# Tuning a Minibinder Against a Bacterial HEPN Domain

The target is a bacterial HEPN domain-containing protein, possibly just one domain of it. The binding site is mostly helical, with leucines and isoleucines bordered by lysines and arginines. The binder is a 73-residue, three-helix miniprotein. Every structure and binding outcome here is computed rather than measured.

Target sequence: MNLTIKGRKRIYLLRTLLEIPKYFLLETKMTYEEFLEESLSKGLLRRQKSDLRAVEKLILRARKDLKTAKANINIDEGIAYTVAYLAMLHAARAFILLKGFRPADGYQHKTVVEFMSHFLGKEFKVIVEQFDRMRRKRNIFTYEIDISISKSEASNALDTATRFVNLIKDIIQKGNPQMEFKF

Starting binder: MSEEAKEEMRKVAYAKIREVFKIDSQKEREAAFTRAFMETFKQFAGGLPVTSELYDVAQDIFAEEVVKVDDEQ

Folding the sequences together gives this model.
């Protein structure tokens, strides 16, 4: 009897594929403004009037998600990972709304990552890579019964999500000092 | 990307992934797989900038071909 679990090489290679960076490999010359025009014309983004209260609610939701992720690190690593990712998503959506846009239905996750990659620029490609990797990994372990999240992976996801939410909050607050985020 | 280009990429990916599966060391196998993915990128970019669409197509194709080769083992 073969004691090796069938599909072991498959699982490790699929995890390796998720580690290959995307945004370090892209050589786009498109400006942020050109990205916006293209995304609007393709129906990936929609204009939406900026609402500072809604922006604040999304940031506060992201903060609550970080607390929930932390509470789950030693209970359910997959939940901690997923909720850490959701914190990043909500913070990014807050920023996109502040800029007067929203992602169209059916494109929210990928469009959000693309938006942040064009806005944040080269200095922030590491954290955008981490955001995109978490998006992809969250998708895979939701549907692949043989893929699990380690405690180390969940802790790293929480650290990444915390840095991302703080980065976005700081950017928003720098441009809107009247907003108060009490973390 | 055209369907003809995608099918050619599948053939290239399949061939490279079959060689990757022959490697016994897990770390060497993962490194070879990463090189195979990156080489295929360069080949199908044809000297043009790598786009988000090209990356996404290549990732989907490599995932599909990994499953296919694994099923053949």

Each trial mutates the working design, the best binder so far, and is compared with it. Mutated residues belong to the binder, and the residues they contact belong to the target.

## Trial 1: Q59F/V66A

Problem: In helix 3, Q59 lies against L17 and R136 and hydrogen-bonds to L17's backbone. V66 contacts R10, L13 and L14. What do phenylalanine and alanine do here?

Solution: Predicted affinity increases, and both mutations are kept. F59 reaches L18 and I140 as well as L17 and R136, while A66 only grazes R10. The ring's wider hydrophobic coverage may outweigh the lost contacts.

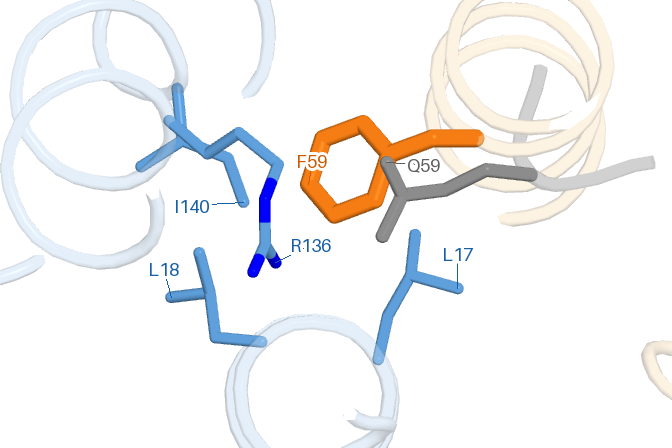
Q59F beside the target's L17, L18, R136 and I140, with the old side chain gray, the new one orange and target residues blue. In every panel, a dashed line is a polar contact in that particular model; the text goes by what most predictions agree on, which may be fewer bonds.

## Trial 2: S52K/E64Q

Problem: S52, early in helix 3, hydrogen-bonds to K22, and E64 rests on Y143. How do lysine and glutamine compare?

Solution: The variant ranks far lower, with no reliable binding pose. Lysine at 52 may crowd and repel the target's K22.

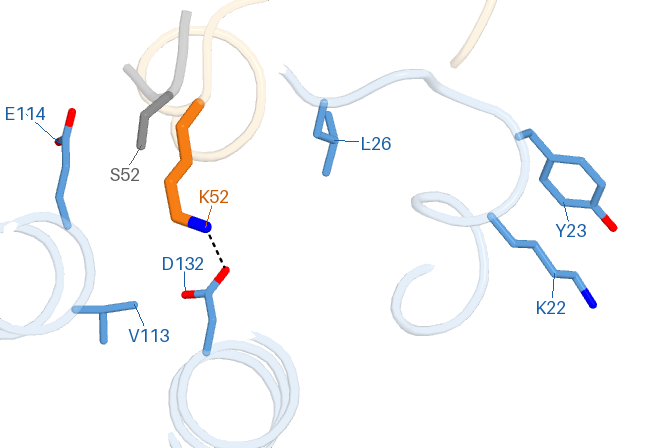
S52K near the target's K22 and E114.

## Trial 3: F59Q/E64Q/A66V

Problem: F59 covers L17, L18, R136 and I140, E64 touches Y143, and A66 skims R10. What if 59 and 66 revert while 64 becomes glutamine?

Solution: Predicted affinity is lower. V66 regains L13 and L14, but Q59 gives up L18 and I140, which probably matters more. Q64 still touches Y143 in an intact complex, pointing to S52K as trial 2's main problem.

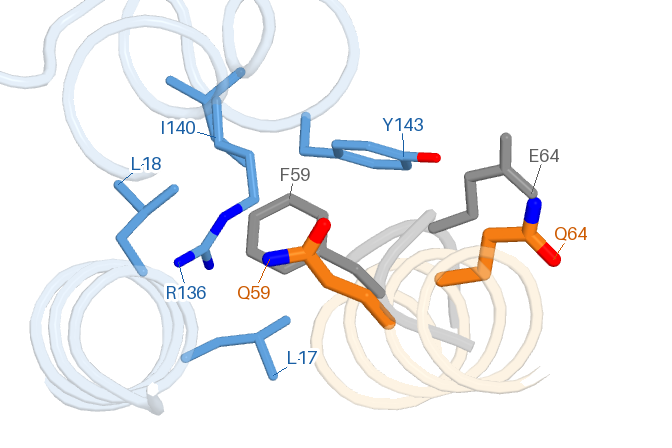
F59Q/E64Q with the target's L17, L18, R136, I140 and Y143.

## Trial 4: F59L/D60Q

Problem: Next to F59 and its hydrophobic patch, D60 forms a salt bridge with K110. What happens with leucine and glutamine?

Solution: This is a poorer predicted binder. L59 keeps L17 and R136 but misses L18 and I140, and Q60 merely brushes N139. Shorter reach, the lost charge or both could be responsible.

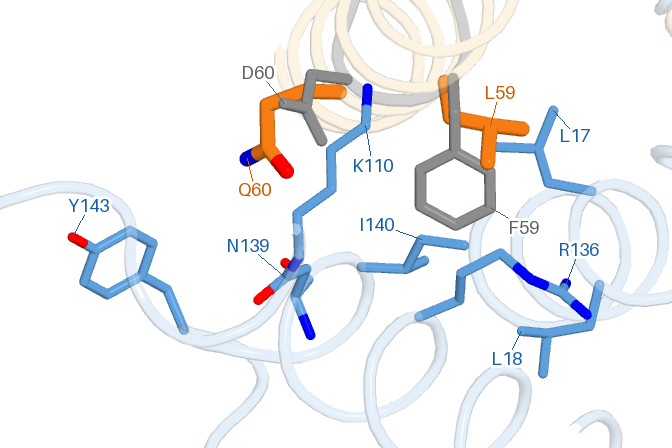
F59L/D60Q with the target's L17, L18, K110, R136 and I140.

## Trial 5: M38Y/Y55F

Problem: M38 in helix 2 touches L25. Y55 in helix 3 hydrogen-bonds to I20's backbone and contacts P21, K22, L25 and R136. How do tyrosine at 38 and phenylalanine at 55 fare?

Solution: The variant is predicted to bind more tightly and becomes the working design. Y38 spans I20 and L25, and F55 nestles against I20, K22, L25 and R136. Together, the rings' nonpolar packing seems to make up for the missing hydrogen bond.

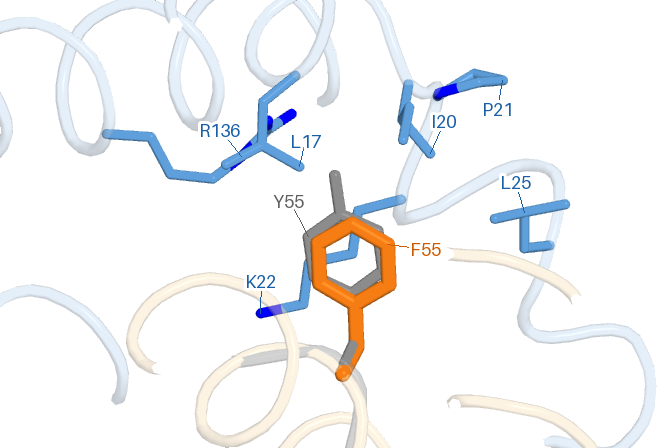
Y55F among the target's I20, K22, L25 and R136.

## Trial 6: L48R/F55E/V67T

Problem: Loop residue L48 has no lasting target contact, F55 sits by I20 and L25, and V67 leans on R10. What follows if all three turn polar?

Solution: Predicted affinity is much lower, and no dependable pose emerges. A carboxylate replacing the ring at 55 is a likely culprit, though it is not tested alone.

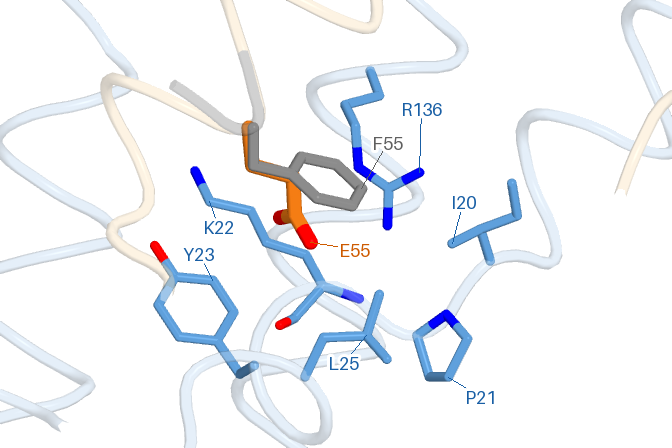
F55E overlaid on the working design's pose, near the target's I20, K22, L25 and R136.

## Trial 7: F37Q/D70E

Problem: F37 in helix 2 covers L17 and I20, while D70 in helix 3 forms a salt bridge with R10. How do glutamine and a longer acid perform?

Solution: The design ranks far lower and cannot be placed with confidence. Glutamate keeps the charge, so losing F37's hydrophobic surface is the more obvious suspect.

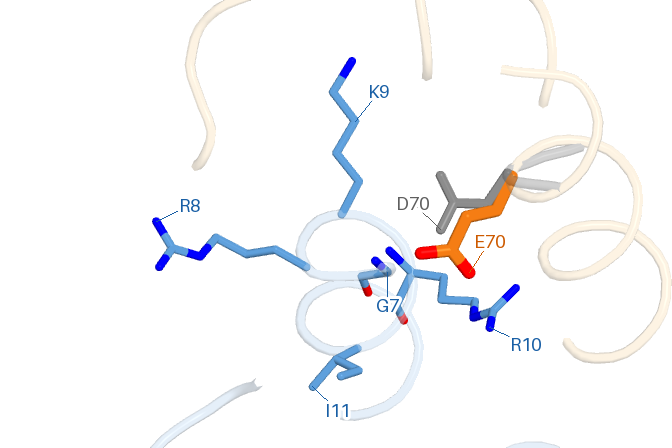
D70E overlaid on the working design's pose, beside the target's R10.

## Trial 8: E30D/V67Q

Problem: E30 in helix 2 contacts T16, and V67 contacts R10. What do aspartate and glutamine change?

Solution: Predicted affinity decreases sharply, leaving the pose uncertain. These modest contacts do not explain so large a drop.

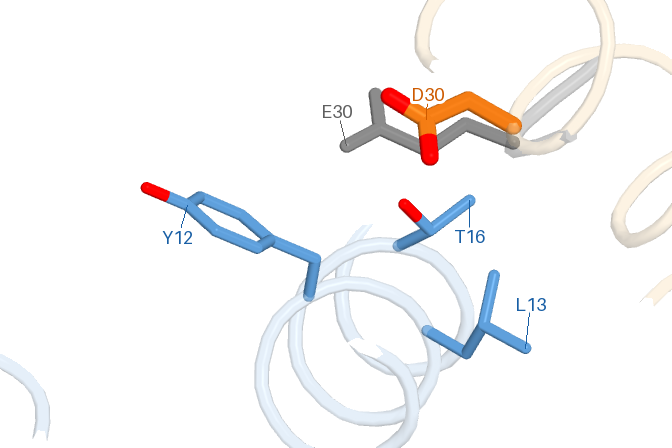
E30D overlaid on the working design's pose, near the target's Y12, L13 and T16.

## Trial 9: E30S/D56E

Problem: E30 touches T16, while D56 in helix 3 forms salt bridges with K22 and R135 and rests on K110. What is the effect of shortening one and lengthening the other?

Solution: The result is a far poorer predicted binder without a settled pose. The basic cluster may need aspartate's exact reach, but E30S could also contribute.

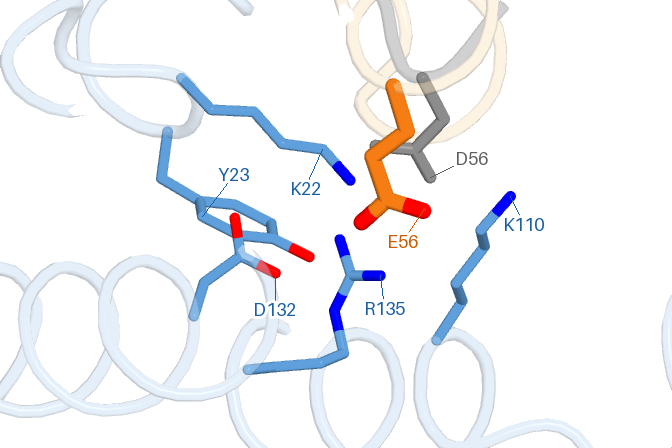
D56E overlaid on the working design's pose, among the target's K22, K110 and R135.

## Trial 10: F37V/F62V

Problem: F37 and F62 both contact L17, and F37 also meets I20. How does valine serve at both?

Solution: It is predicted to bind far more weakly, with no convincing pose. Valines probably leave gaps around L17 and may loosen the binder's own core.

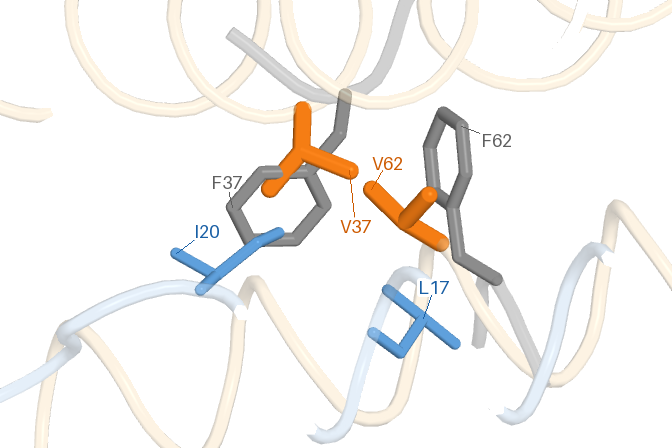
F37V/F62V with the target's L17 and I20.

## Trial 11: R29D/E64R

Problem: R29 in helix 2 lies against K9 despite their like charges, and E64 touches Y143. What does reversing both binder charges do?

Solution: Predicted affinity is far lower, and the pose is unreliable. Any relief near K9 may be outweighed by lost packing or by adding arginine near a basic surface.

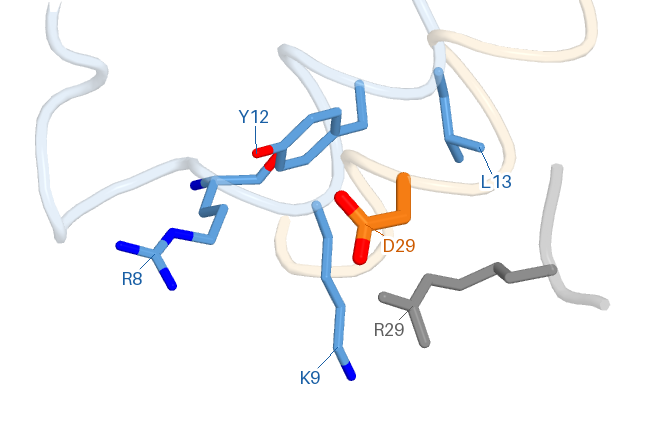
R29D overlaid on the working design's pose, near the target's K9 and L13.

## Trial 12: Y38R/D70L

Problem: Y38 covers I20 and L25, and D70 pairs with R10. How do arginine and leucine fit?

Solution: The variant ranks much lower and lacks a trustworthy pose. It puts a charge by a nonpolar patch and removes R10's salt bridge partner, and either could hurt.

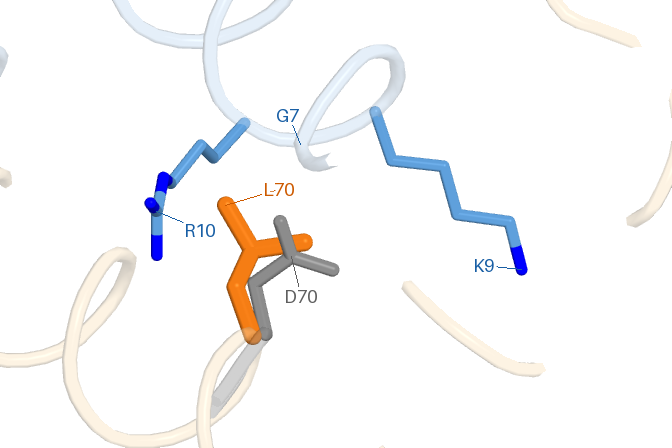
D70L overlaid on the working design's pose, beside the target's R10.

## Trial 13: Q26E/V50I/E53D

Problem: Q26 in helix 2 rests on Y12. V50 in the loop grazes L25, L26 and T28, and E53 in helix 3 grazes K42. What do three conservative swaps do?

Solution: Predicted affinity is higher, so all three carry forward. E26 stays on Y12, and I50 settles against L26. K110 now engages the binder's D53, S52 and D56 while releasing D60. This rearranged network may help, though no mutation is isolated.

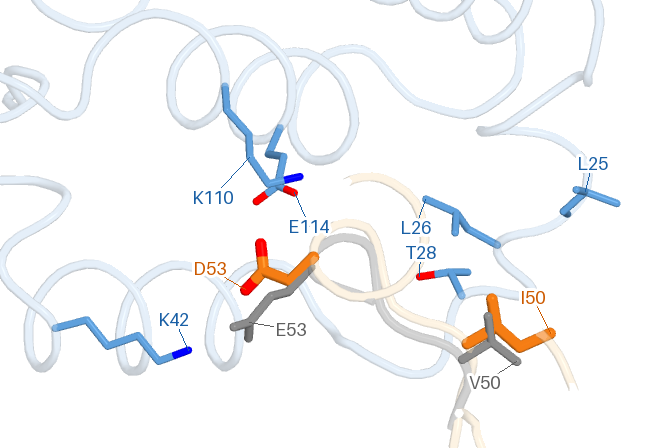
V50I/E53D with the target's L25, L26, K42 and K110.

## Trial 14: E30T/D56N

Problem: E30 now only skims Y12, L13 and T16. D56 pairs with K22, K110 and R135 but sits near the acidic D132. What if both binder residues become neutral?

Solution: Predicted affinity decreases steeply. T30 contacts Y12 and T16, and N56 hydrogen-bonds to K22, but the salt bridges at 56 vanish, as does the link from the binder's D53 to K110. That electrostatic loss is the likely cause.

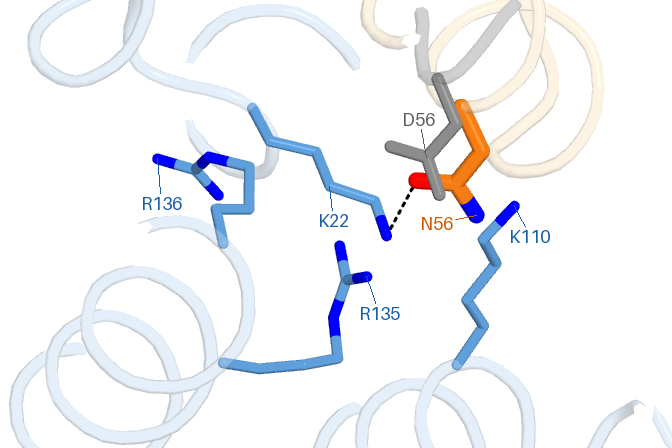
D56N among the target's K22, K110 and R135.

## Trial 15: F62Y/D70W

Problem: F62 touches L17, while D70 holds R10 by both side chain and backbone. What do tyrosine and tryptophan bring?

Solution: This is a much poorer predicted binder, with no clear pose. Tryptophan cannot keep the salt bridge, and a hydroxyl may sit badly beside L17.

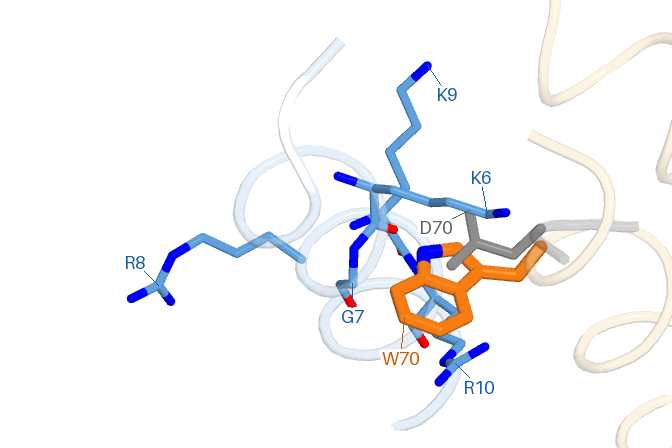
D70W overlaid on the working design's pose, near the target's K6 and R10.

## Trial 16: F55E/V67Q/Q73S

Problem: F55 contacts I20, K22 and R136, V67 meets R10, and the terminal Q73 brushes K6. How do glutamate, glutamine and serine compare?

Solution: The variant ranks far lower, again without a credible pose. Like trial 6, it makes both 55 and 67 polar, so lost hydrophobic packing at either could be to blame.

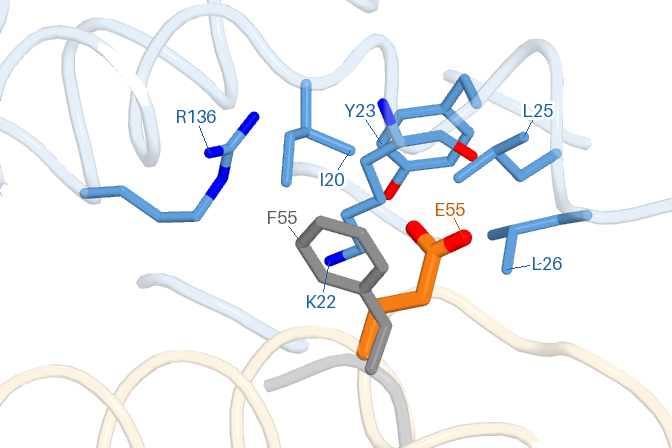
F55E overlaid on the working design's pose, near the target's I20, K22 and R136.

## Trial 17: E26R/E72D

Problem: E26 lies on Y12, and E72 has no persistent target contact. What do arginine and aspartate do?

Solution: The design is predicted to bind more weakly. R26 adds a hydrogen bond to Y12, and D72 remains out of contact. Positive charge may suit this basic site poorly, though the local contacts do not explain the drop.

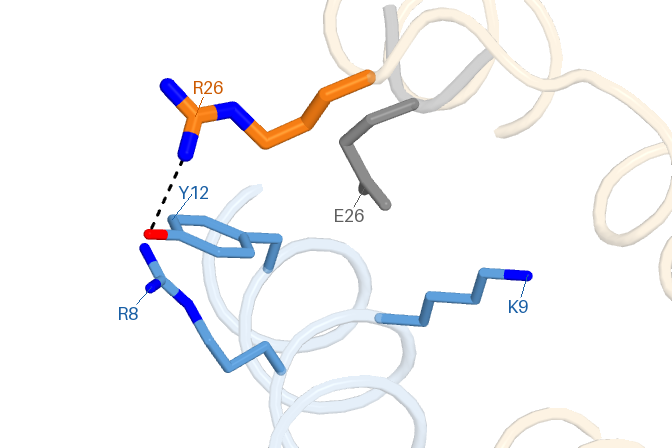
E26R with the target's R8, K9 and Y12.

## Trial 18: S52D/D71E

Problem: S52 hydrogen-bonds to K22, K110 and E114, while D71 engages K6 and R10. What happens with aspartate at 52 and glutamate at 71?

Solution: Predicted affinity is much lower. D52 gains salt bridges to K22 and K110 but presses against the acidic E114, and E71 loses steady contact. Since lysine at 52 also accompanies a large drop, this mixed-charge spot may prefer a small neutral residue.

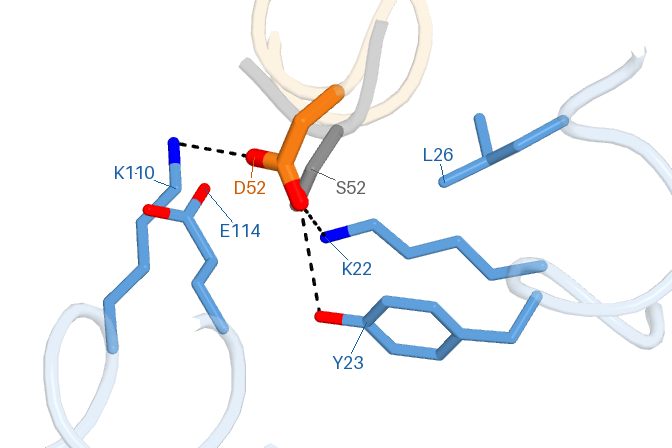
S52D among the target's K22, Y23, K110 and E114.

## What this target wants

The best design comes from trial 13 and carries Q26E/M38Y/V50I/E53D/Y55F/Q59F/V66A. It ranks far higher than the start, with a confidently predicted interface.

Final binder: MSEEAKEEMRKVAYAKIREVFKIDSEKEREAAFTRAFYETFKQFAGGLPITSDLFDVAFDIFAEEAVKVDDEQ

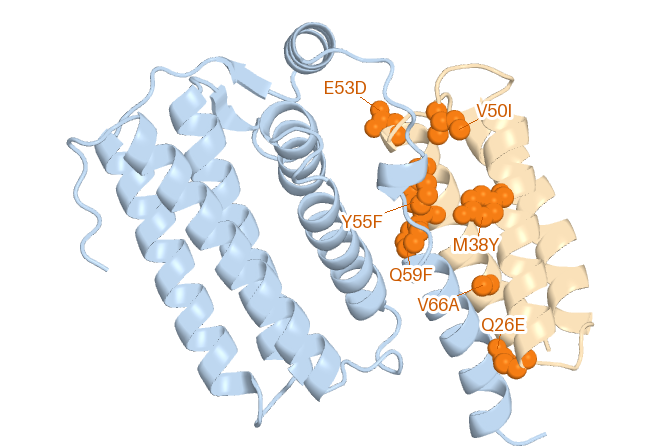
The final complex, with the target pale blue, the binder pale orange and side chains that differ from the start as orange spheres.

Because mutations come in groups, preferences at single positions are inferences. The predictions favor an aromatic center: the binder's F37, Y38, F55, F59 and F62 cover the target's L17, L18, I20, L25 and I140. Alongside, the binder's F21 and F33 meet the target's L13, and V67 leans on its R10.

Around that center, the predictions favor short acids facing the target's basic residues: D53 and D56 at K110 and its neighbors, and D70 and D71 at R10. The binder's S52 suits the spot between the target's lysines and E114.

They argue against shrinking or charging the central rings, lengthening or neutralizing those aspartates, charging position 52, and adding positive residues near this already basic site.